The target is an outer membrane protein beta-barrel domain-containing protein from Photobacterium damselae.

Target sequence: MSNLLRLCIISSLFTASATTWAATPSNVIGLNLGYGGLNASTKLKDFDSSDLFDGDLYYRRMFNENFGLEVGYRSSTGGLGSMLISPLTKITDISYYGPHTDLYAYYPLTGGFSLYGKVGINYYKLDYTYQTNIEGKKQQHRITDSELGGEVAAGVEWRYEWLGFNLGYMYSKSDLIETSGIQFGTSIHF

Starting binder: MELSPEDQQAMPEIMLAGVIFIREKAEKALEKVPDDPKKRAYFKAMISILSVEERLLRELISQ

Co-folded model of the target and the binder:
């Protein structure tokens, strides 16, 4: 995936946000950074990874004080070691990435704090490397699969003027991957 | 729902603990990724961002 294609996706998100439903400044751009794990169910083998890190760059449009629509792109990296699936094969370089769209719910508390939740769909690709070593010959095969999945997240947010900070938990599941982890984010509200 | 005064004072500290936790995990991961410049760049960027966020939170809490 080239940087140009990623830029086009980001630009399209900004363009789609030009429409306002009400005269409220309810646009949000943010970045979540997360830590957690992943379980994968592939045709070759089921495998898992701990120490999975992700980044999620998103845009949200709030329809009112409590609900909005969020779109974003998540990218992860993990699988710092390798997983042997037989004496002659192993799996390395595990990552997932792709777009997501979520319905976002927001419940204000006092002191600038709020609870939030989101539920949505995603289309994450899973990349991994399948390595074989047969009689001293190393071969590598890069495998990419993808599936439509669902996700939920919940947490707390602290607003300080135009800035937001959030800490929460995300869970995503498809027929291909199941992943979850802690998310910390910052956001700009305008 | 209202937060108690104690919870209101604790919430920014909880945010700070969260960012520190993820940053420390990313620093340990960077130690384990010796020969992959793409992954090293990913972790360095993540650590840099988390460090800026940690510093900002400390400043806002200390006001």
């Amino acid at each position: 995936m080239s940087n140009l294609l990623r830029l086009c996706i980001i630009s399209s998100l900004f363009t789609a946000s030009a429409t306002t439903w009400a005269a409220t400044p309810s646009n949000v751009i943010g970045l979540n950074l997360g830590y957690g794990g992943l379980n994968a169910s592939t045709k070759l083998k089921d495998f898992d990874s701990s120490d999975l890190f992700d980044g999620d760059l998103y845009y949200r449009r709030m329809f009112n004080e409590n609900f909005g629509l969020e779109v974003g792109y998540r990218s992860s990296t993990g699988g710092l070691g390798s997983m042997l699936i037989s004496p002659l094969t192993k799996i390395t370089d595990i990552s997932y990435y792709g777009p997501h769209t979520d319905l976002y719910a927001y419940y204000p508390l006092t002191g600038g704090f709020s609870l939030y939740g989101k539920v949505g769909i995603n289309y994450y690709k899973l990349d991994y490397t399948y390595q074989t070593n047969i009689e001293g010959k190393k071969q590598q095969h890069r495998i990419t699969d993808s599936e439509l999945g669902g996700e939920v997240a919940a947490g707390v947010e602290w607003r300080y003027e135009w800035l937001g900070f959030n800490l929460g938990y995300m869970y995503s599941k498809s027929d291909l991957i199941e992943t979850s982890g802690i998310q910390f984010g910052t956001s700009i509200h305008f | 729902m209202e937060l108690s005064p104690e919870d209101q004072q604790a919430m920014p500290e909880i945010m700070l603990a969260g960012v520190i936790f993820i940053r420390e995990k990313a620093e340990k991961a960077l130690e384990k990724v010796p020969d992959d410049p793409k992954k090293r760049a990913y972790f360095k960027a993540m650590i840099s961002i988390l460090s800026v966020e940690e510093r900002l939170l400390r400043e806002l809490i200390s006001q």

All structures and binding outcomes here are computed predictions, and none comes from an assay.

The first design changes the binder's Val19 to Phe, Ala26 to Gly and Tyr42 to Asp, and is predicted to destabilize the complex severely. No reliable pose emerges. Originally, Val19 and Ala26 in helix 1 touch the target's Phe184 and Phe53, respectively, while Tyr42 in helix 2 hydrogen-bonds to the target backbone at Gly55 and Ser75. Asp probably cannot reach as far.

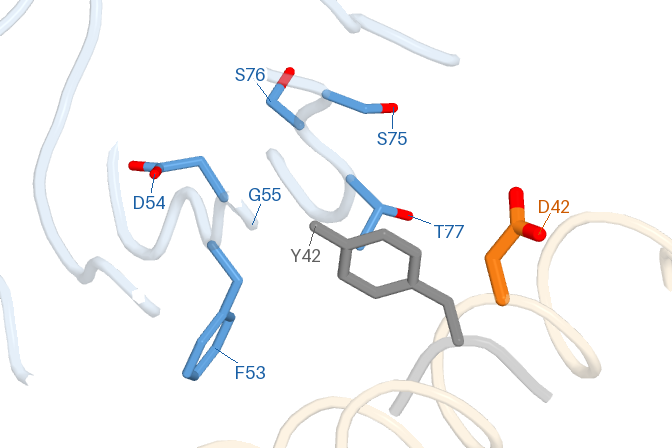
Tyr42 to Asp near target Gly55, Ser75 and Thr77, with the old side chain gray, the new one orange and target residues blue. Only one of the repeated predictions is pictured each time, with dashes for its possible hydrogen bonds; some don't hold up in repeat predictions, and the text doesn't count them.

Met1 to Leu, Ala26 to Gly and Phe43 to Ala together are predicted to destabilize the complex. The N-terminal Leu still meets the target's Leu109, but Gly26 only grazes target Phe53, and removing the helix 2 ring gives up target Phe53 and Thr77. That lost packing is a plausible cause.

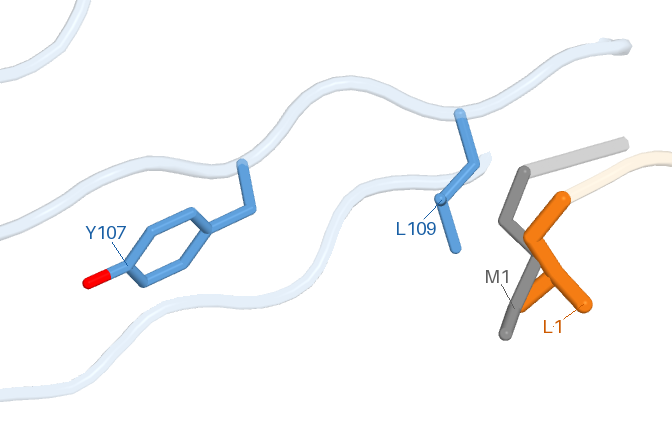
Met1 to Leu beside target Tyr107 and Leu109.

Combining Met15 to Lys, Val19 to Ile and Leu56 to Val is predicted to destabilize the complex greatly. The binder finds no dependable placement. Its Met15, in helix 1, normally lies across the target's Val156, Trp158, Phe165 and Leu167, a greasy patch likely to resist a charge.

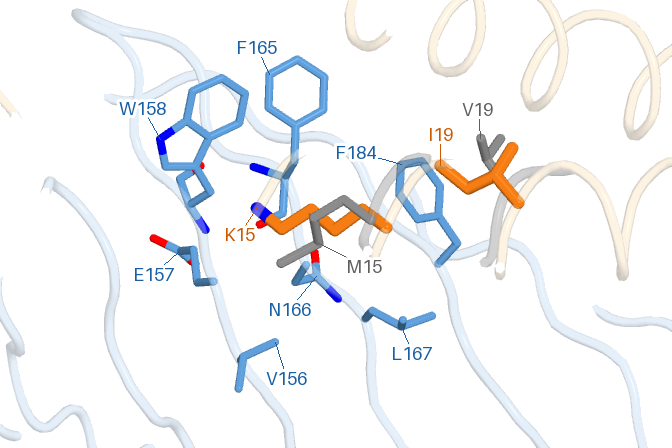
Met15 to Lys and Val19 to Ile, overlaid on the earlier pose, near target Trp158, Phe165 and Phe184.

With Tyr42 to Met, Glu53 to Ser and Leu60 to Ala, all in helix 2, the prediction is a large destabilization. Met42 still touches the target's Thr77 but cannot make tyrosine's hydrogen bonds. Ser53 drops the hydrogen bond to target Thr186, and Ala60 keeps target Trp158 while losing Tyr160 and Phe165.

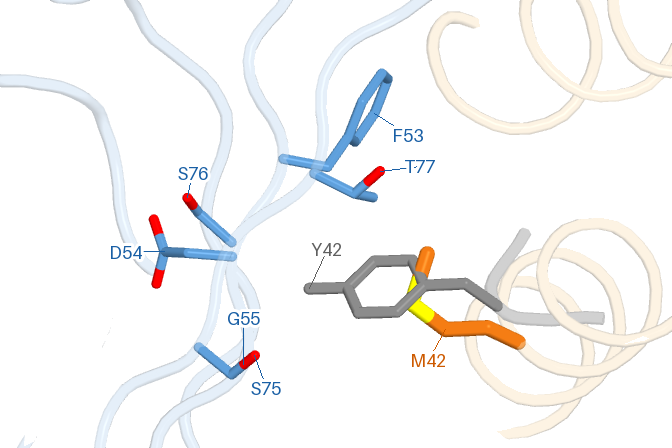
Tyr42 to Met near target Gly55, Ser75 and Thr77.

Lys25 to Phe, Ala26 to Phe and Met46 to Leu are predicted to destabilize the complex sharply. No convincing pose remains. All three original side chains touch the target's Phe53, so two added rings may crowd that spot.

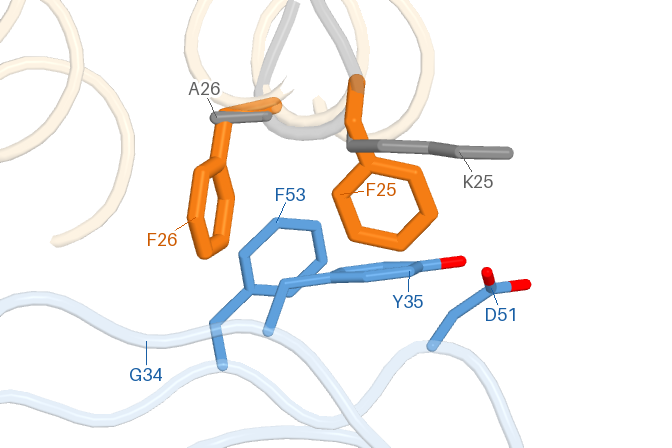
Lys25 to Phe and Ala26 to Phe, overlaid on the earlier pose, near target Tyr35 and Phe53.

Next come Gln8 to Met, Leu50 to Val and Leu56 to Val, which are predicted to destabilize the complex. Early in helix 1, Met8 trades a hydrogen bond to the target's Thr110 for packing. In helix 2, the shorter valines scarcely reach target Leu33 and Phe165, suggesting that leucine's length is useful.

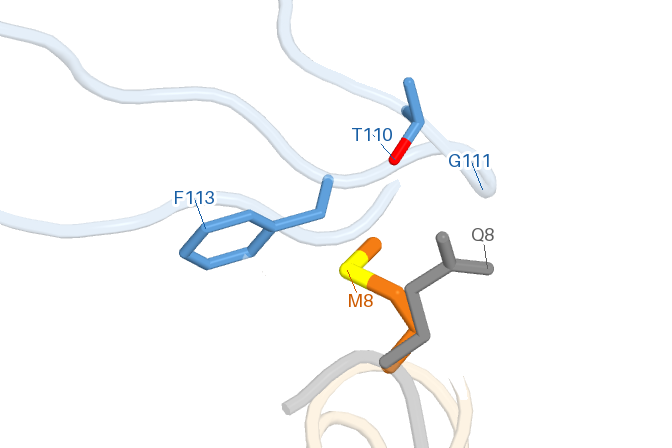
Gln8 to Met beside target Thr110, Gly111 and Phe113.

Met1 to Ser, Ile14 to Leu and Val19 to Ala are predicted to stabilize the complex. Ser1 gives up the target's Leu109, but in helix 1 Leu14 settles against target Leu167, which Ile only brushed. Ala19 still reaches target Phe184 and may let the helix sit more comfortably. No substitution can be credited alone, and all three carry forward in the new running best.

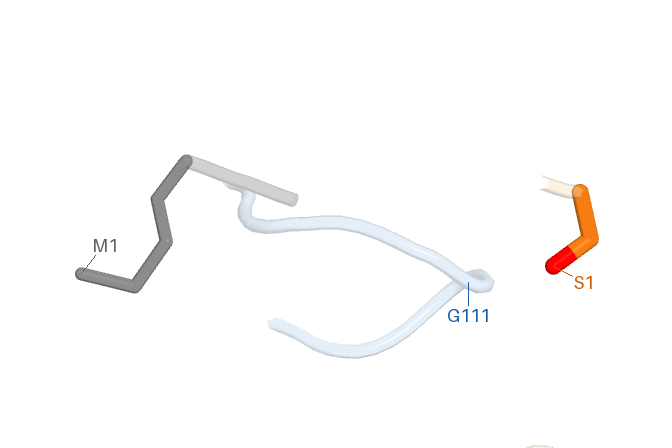
Met1 to Ser near target Gly111, with the old binder overlaid on the new pose.

Pro12 to Leu, Ala29 to Gly and Leu60 to Ala are predicted to leave stability about unchanged, so the running best stays. In helix 1, Leu12 adds the target's Phe113 to its Trp158 contact, while Gly29 loses target Phe53. Ala60 lets go of target Phe165. Gains and losses may cancel.

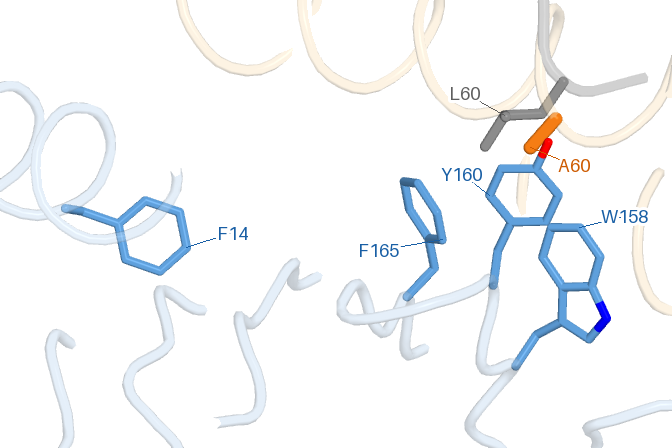
Leu60 to Ala near target Trp158, Tyr160 and Phe165.

For Lys25 to Met, Glu53 to Asp and Arg55 to Lys, predicted stability again hardly moves, and nothing is kept. Met25 rests on the target's Tyr35 and Phe53 as Lys did, suggesting that the charge is dispensable. Asp53 preserves the hydrogen bond to target Thr186, and binder position 55 makes no lasting contact either way.

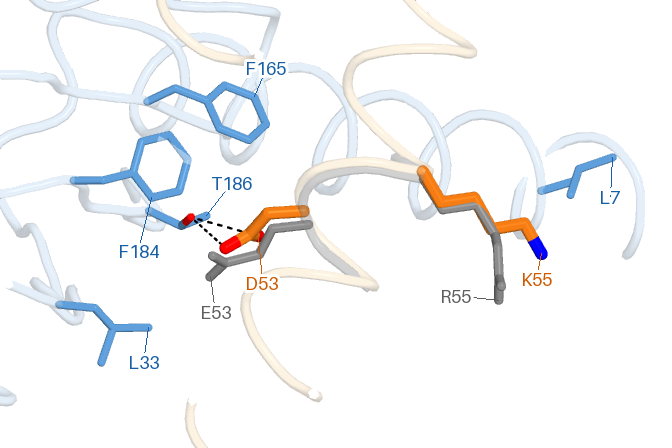
Glu53 to Asp and Arg55 to Lys, with target Phe184 and Thr186.

Met15 to Leu, Ile22 to Ser and Lys25 to Arg, all in helix 1, are predicted to destabilize the complex dramatically. The pose becomes uncertain. Branched Leu may fit less well than flexible Met along the target's Trp158 and Phe165, and small, polar Ser is an unlikely replacement for Ile against target Tyr35 and Phe184.

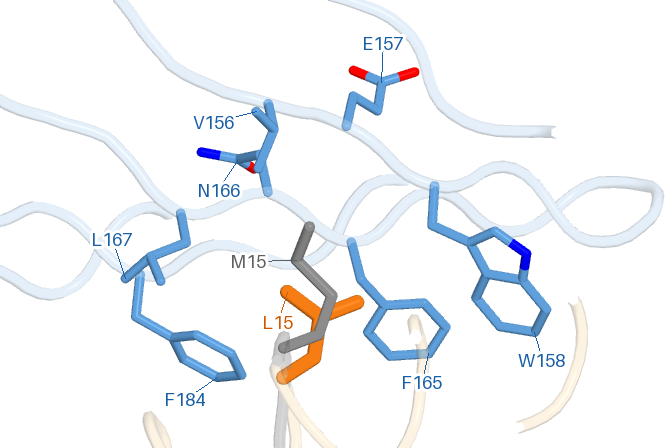
Met15 to Leu among target Val156, Trp158, Phe165 and Leu167.

A design with Asp7 to Glu, Met11 to Leu and Pro12 to Leu is predicted to stabilize the complex. Binder position 7 stays clear of the target. Leu11 keeps the target's Phe113 but releases Trp158, while Leu12 covers both rings, where Pro met only Trp158. Paired leucines may suit this aromatic patch, although Leu12 also appeared in a design with no net gain. This becomes the running best.

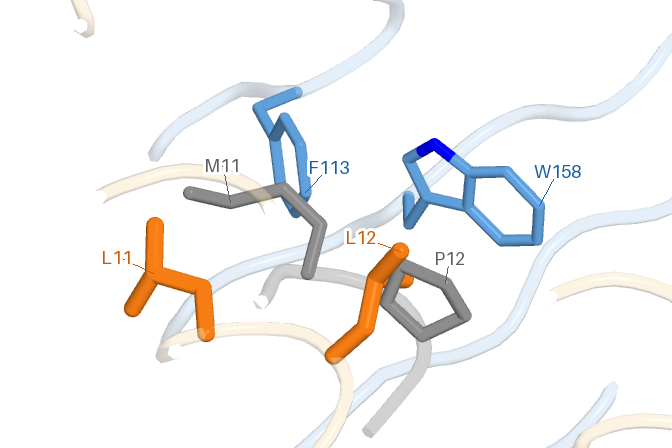
Met11 to Leu and Pro12 to Leu beside target Phe113 and Trp158.

The prediction for Glu2 to Thr, Lys25 to Ala and Ala26 to Tyr is a less stable complex. The substituted residues keep their target neighbors, but the binder's Tyr42 loses both hydrogen bonds to the target backbone. Bulky Tyr26 may be nudging it away.

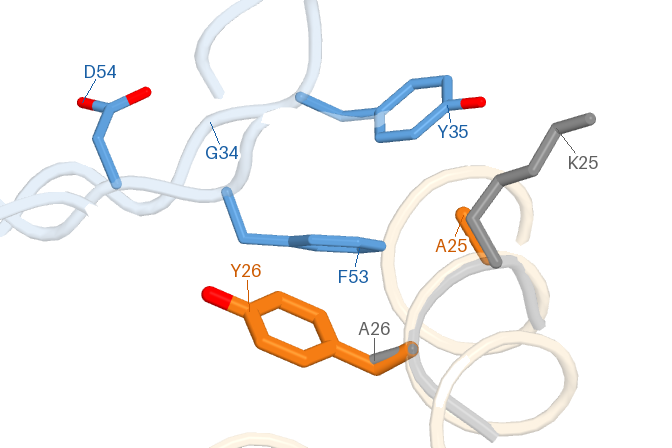
Lys25 to Ala and Ala26 to Tyr near target Tyr35 and Phe53.

Ala26 to Met, Ile49 to Val and Glu53 to Phe are predicted to destabilize the complex. Met26 still meets the target's Phe53, but Val49 in helix 2 largely withdraws from target Leu31 and Leu33. The new binder ring at position 53 lies against target Phe184 and Thr186 but cannot hydrogen-bond as Glu did.

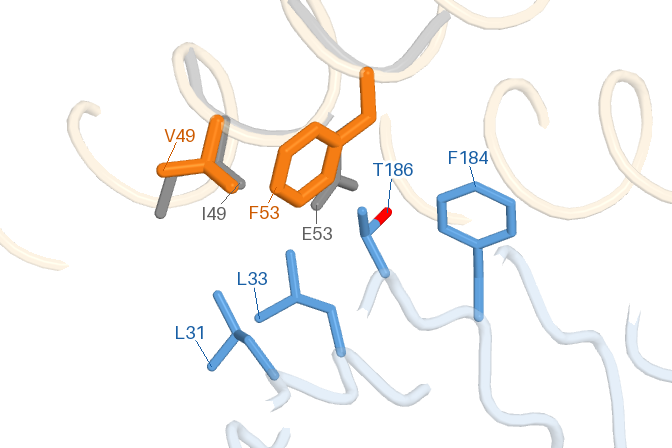
Glu53 to Phe and Ile49 to Val near target Leu31, Leu33, Phe184 and Thr186.

Changing Leu11 to Gly, Ile49 to Glu and Glu53 to Lys is predicted to destabilize the complex. Gly11 barely reaches the target's Phe113, and the binder's Leu3 loses its backbone hydrogen bond to target Thr110. Glu49 gains a hydrogen bond to target Ser12 but puts a charge beside target Leu31 and Leu33, probably at a cost. Lys53 forms no hydrogen bond to target Thr186.

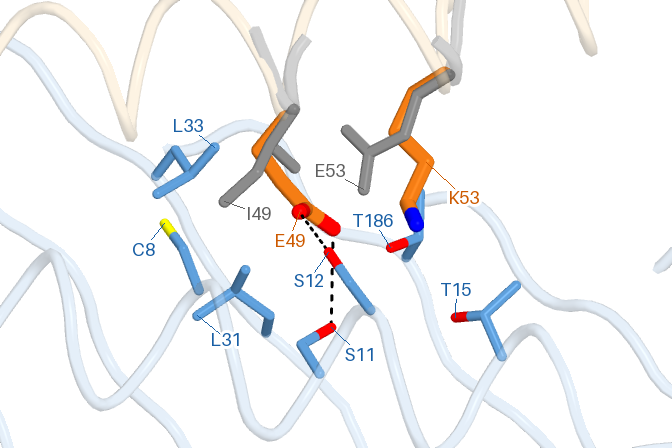
Ile49 to Glu and Glu53 to Lys near target Ser12, Leu31, Leu33 and Thr186, with the old binder overlaid on the new pose.

A large destabilization is predicted for Ala26 to Tyr, Ile49 to Arg and Glu53 to Arg. There is no trustworthy pose to inspect. Two long, charged side chains would face the target's Leu31, Leu33 and Phe184, which seems a poor match for that oily surface.

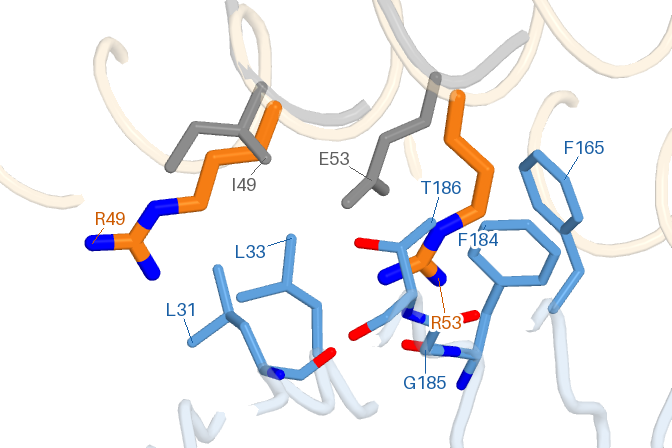
Glu53 to Arg and Ile49 to Arg, overlaid on the earlier pose, near target Leu31, Leu33 and Phe184.

Leu14 to Ile, Tyr42 to Phe and Glu53 to Gln are predicted to leave the complex about as stable, and are not adopted. Ile14 loosens from the target's Leu167, while Gln53 retains the hydrogen bond to target Thr186. Phe42 loses tyrosine's hydrogen bonds yet lies against target Phe53, Asp54 and Thr77, suggesting that the ring matters more than the hydroxyl.

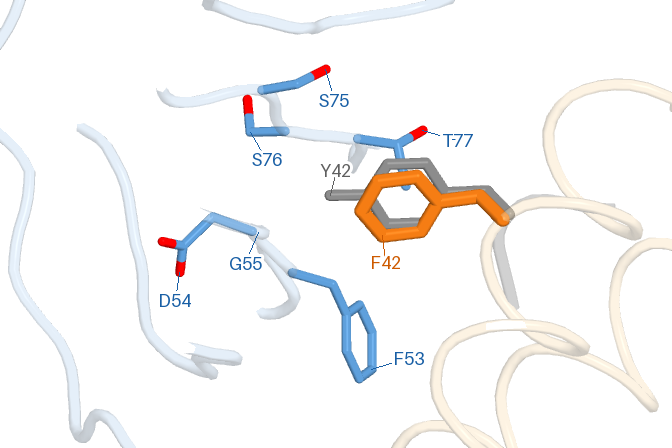
Tyr42 to Phe near target Phe53, Asp54 and Thr77.

The best design overall carries Met1 to Ser, Asp7 to Glu, Met11 to Leu, Pro12 to Leu, Ile14 to Leu and Val19 to Ala. It is predicted, with a confident interface, to form a more stable complex than the starting binder.

Final binder: SELSPEEQQALLELMLAGAIFIREKAEKALEKVPDDPKKRAYFKAMISILSVEERLLRELISQ

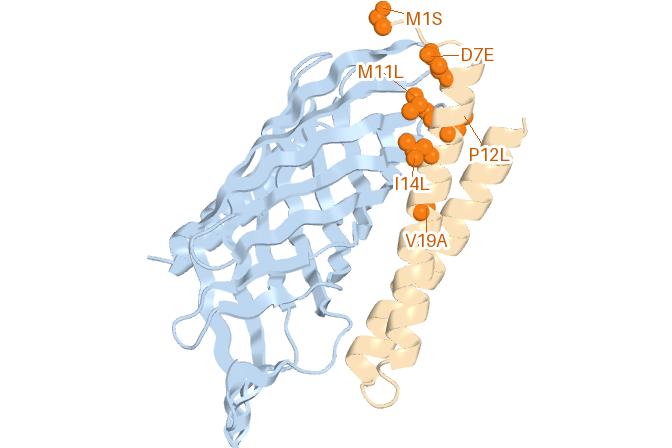
The whole final complex, with the target pale blue, the binder pale orange and side chains that differ from the start as orange spheres.

The predictions favor two helices presenting mostly nonpolar side chains to the target's strands, though grouped substitutions make each preference an inference. In helix 1, they favor leucines at 11 and 12 over target Phe113 and Trp158, Leu14 against target Leu167, and Met15 along target Trp158 and Phe165. Small alanines suit binder positions 19 and 26, with Ile22 between them on target Tyr35.

In helix 2, they favor rings at 42 and 43 near target Phe53 and Thr77, Ile49 and Leu50 by target Leu33, and Leu56 on target Phe165. Binder position 53 fares best with Glu, Asp or Gln, each able to hydrogen-bond to target Thr186. The changes to avoid are bulk or glycine at binder position 26, charge at 15 or 49, positive charge at 53, and shortened side chains at 43, 49, 50 or 56.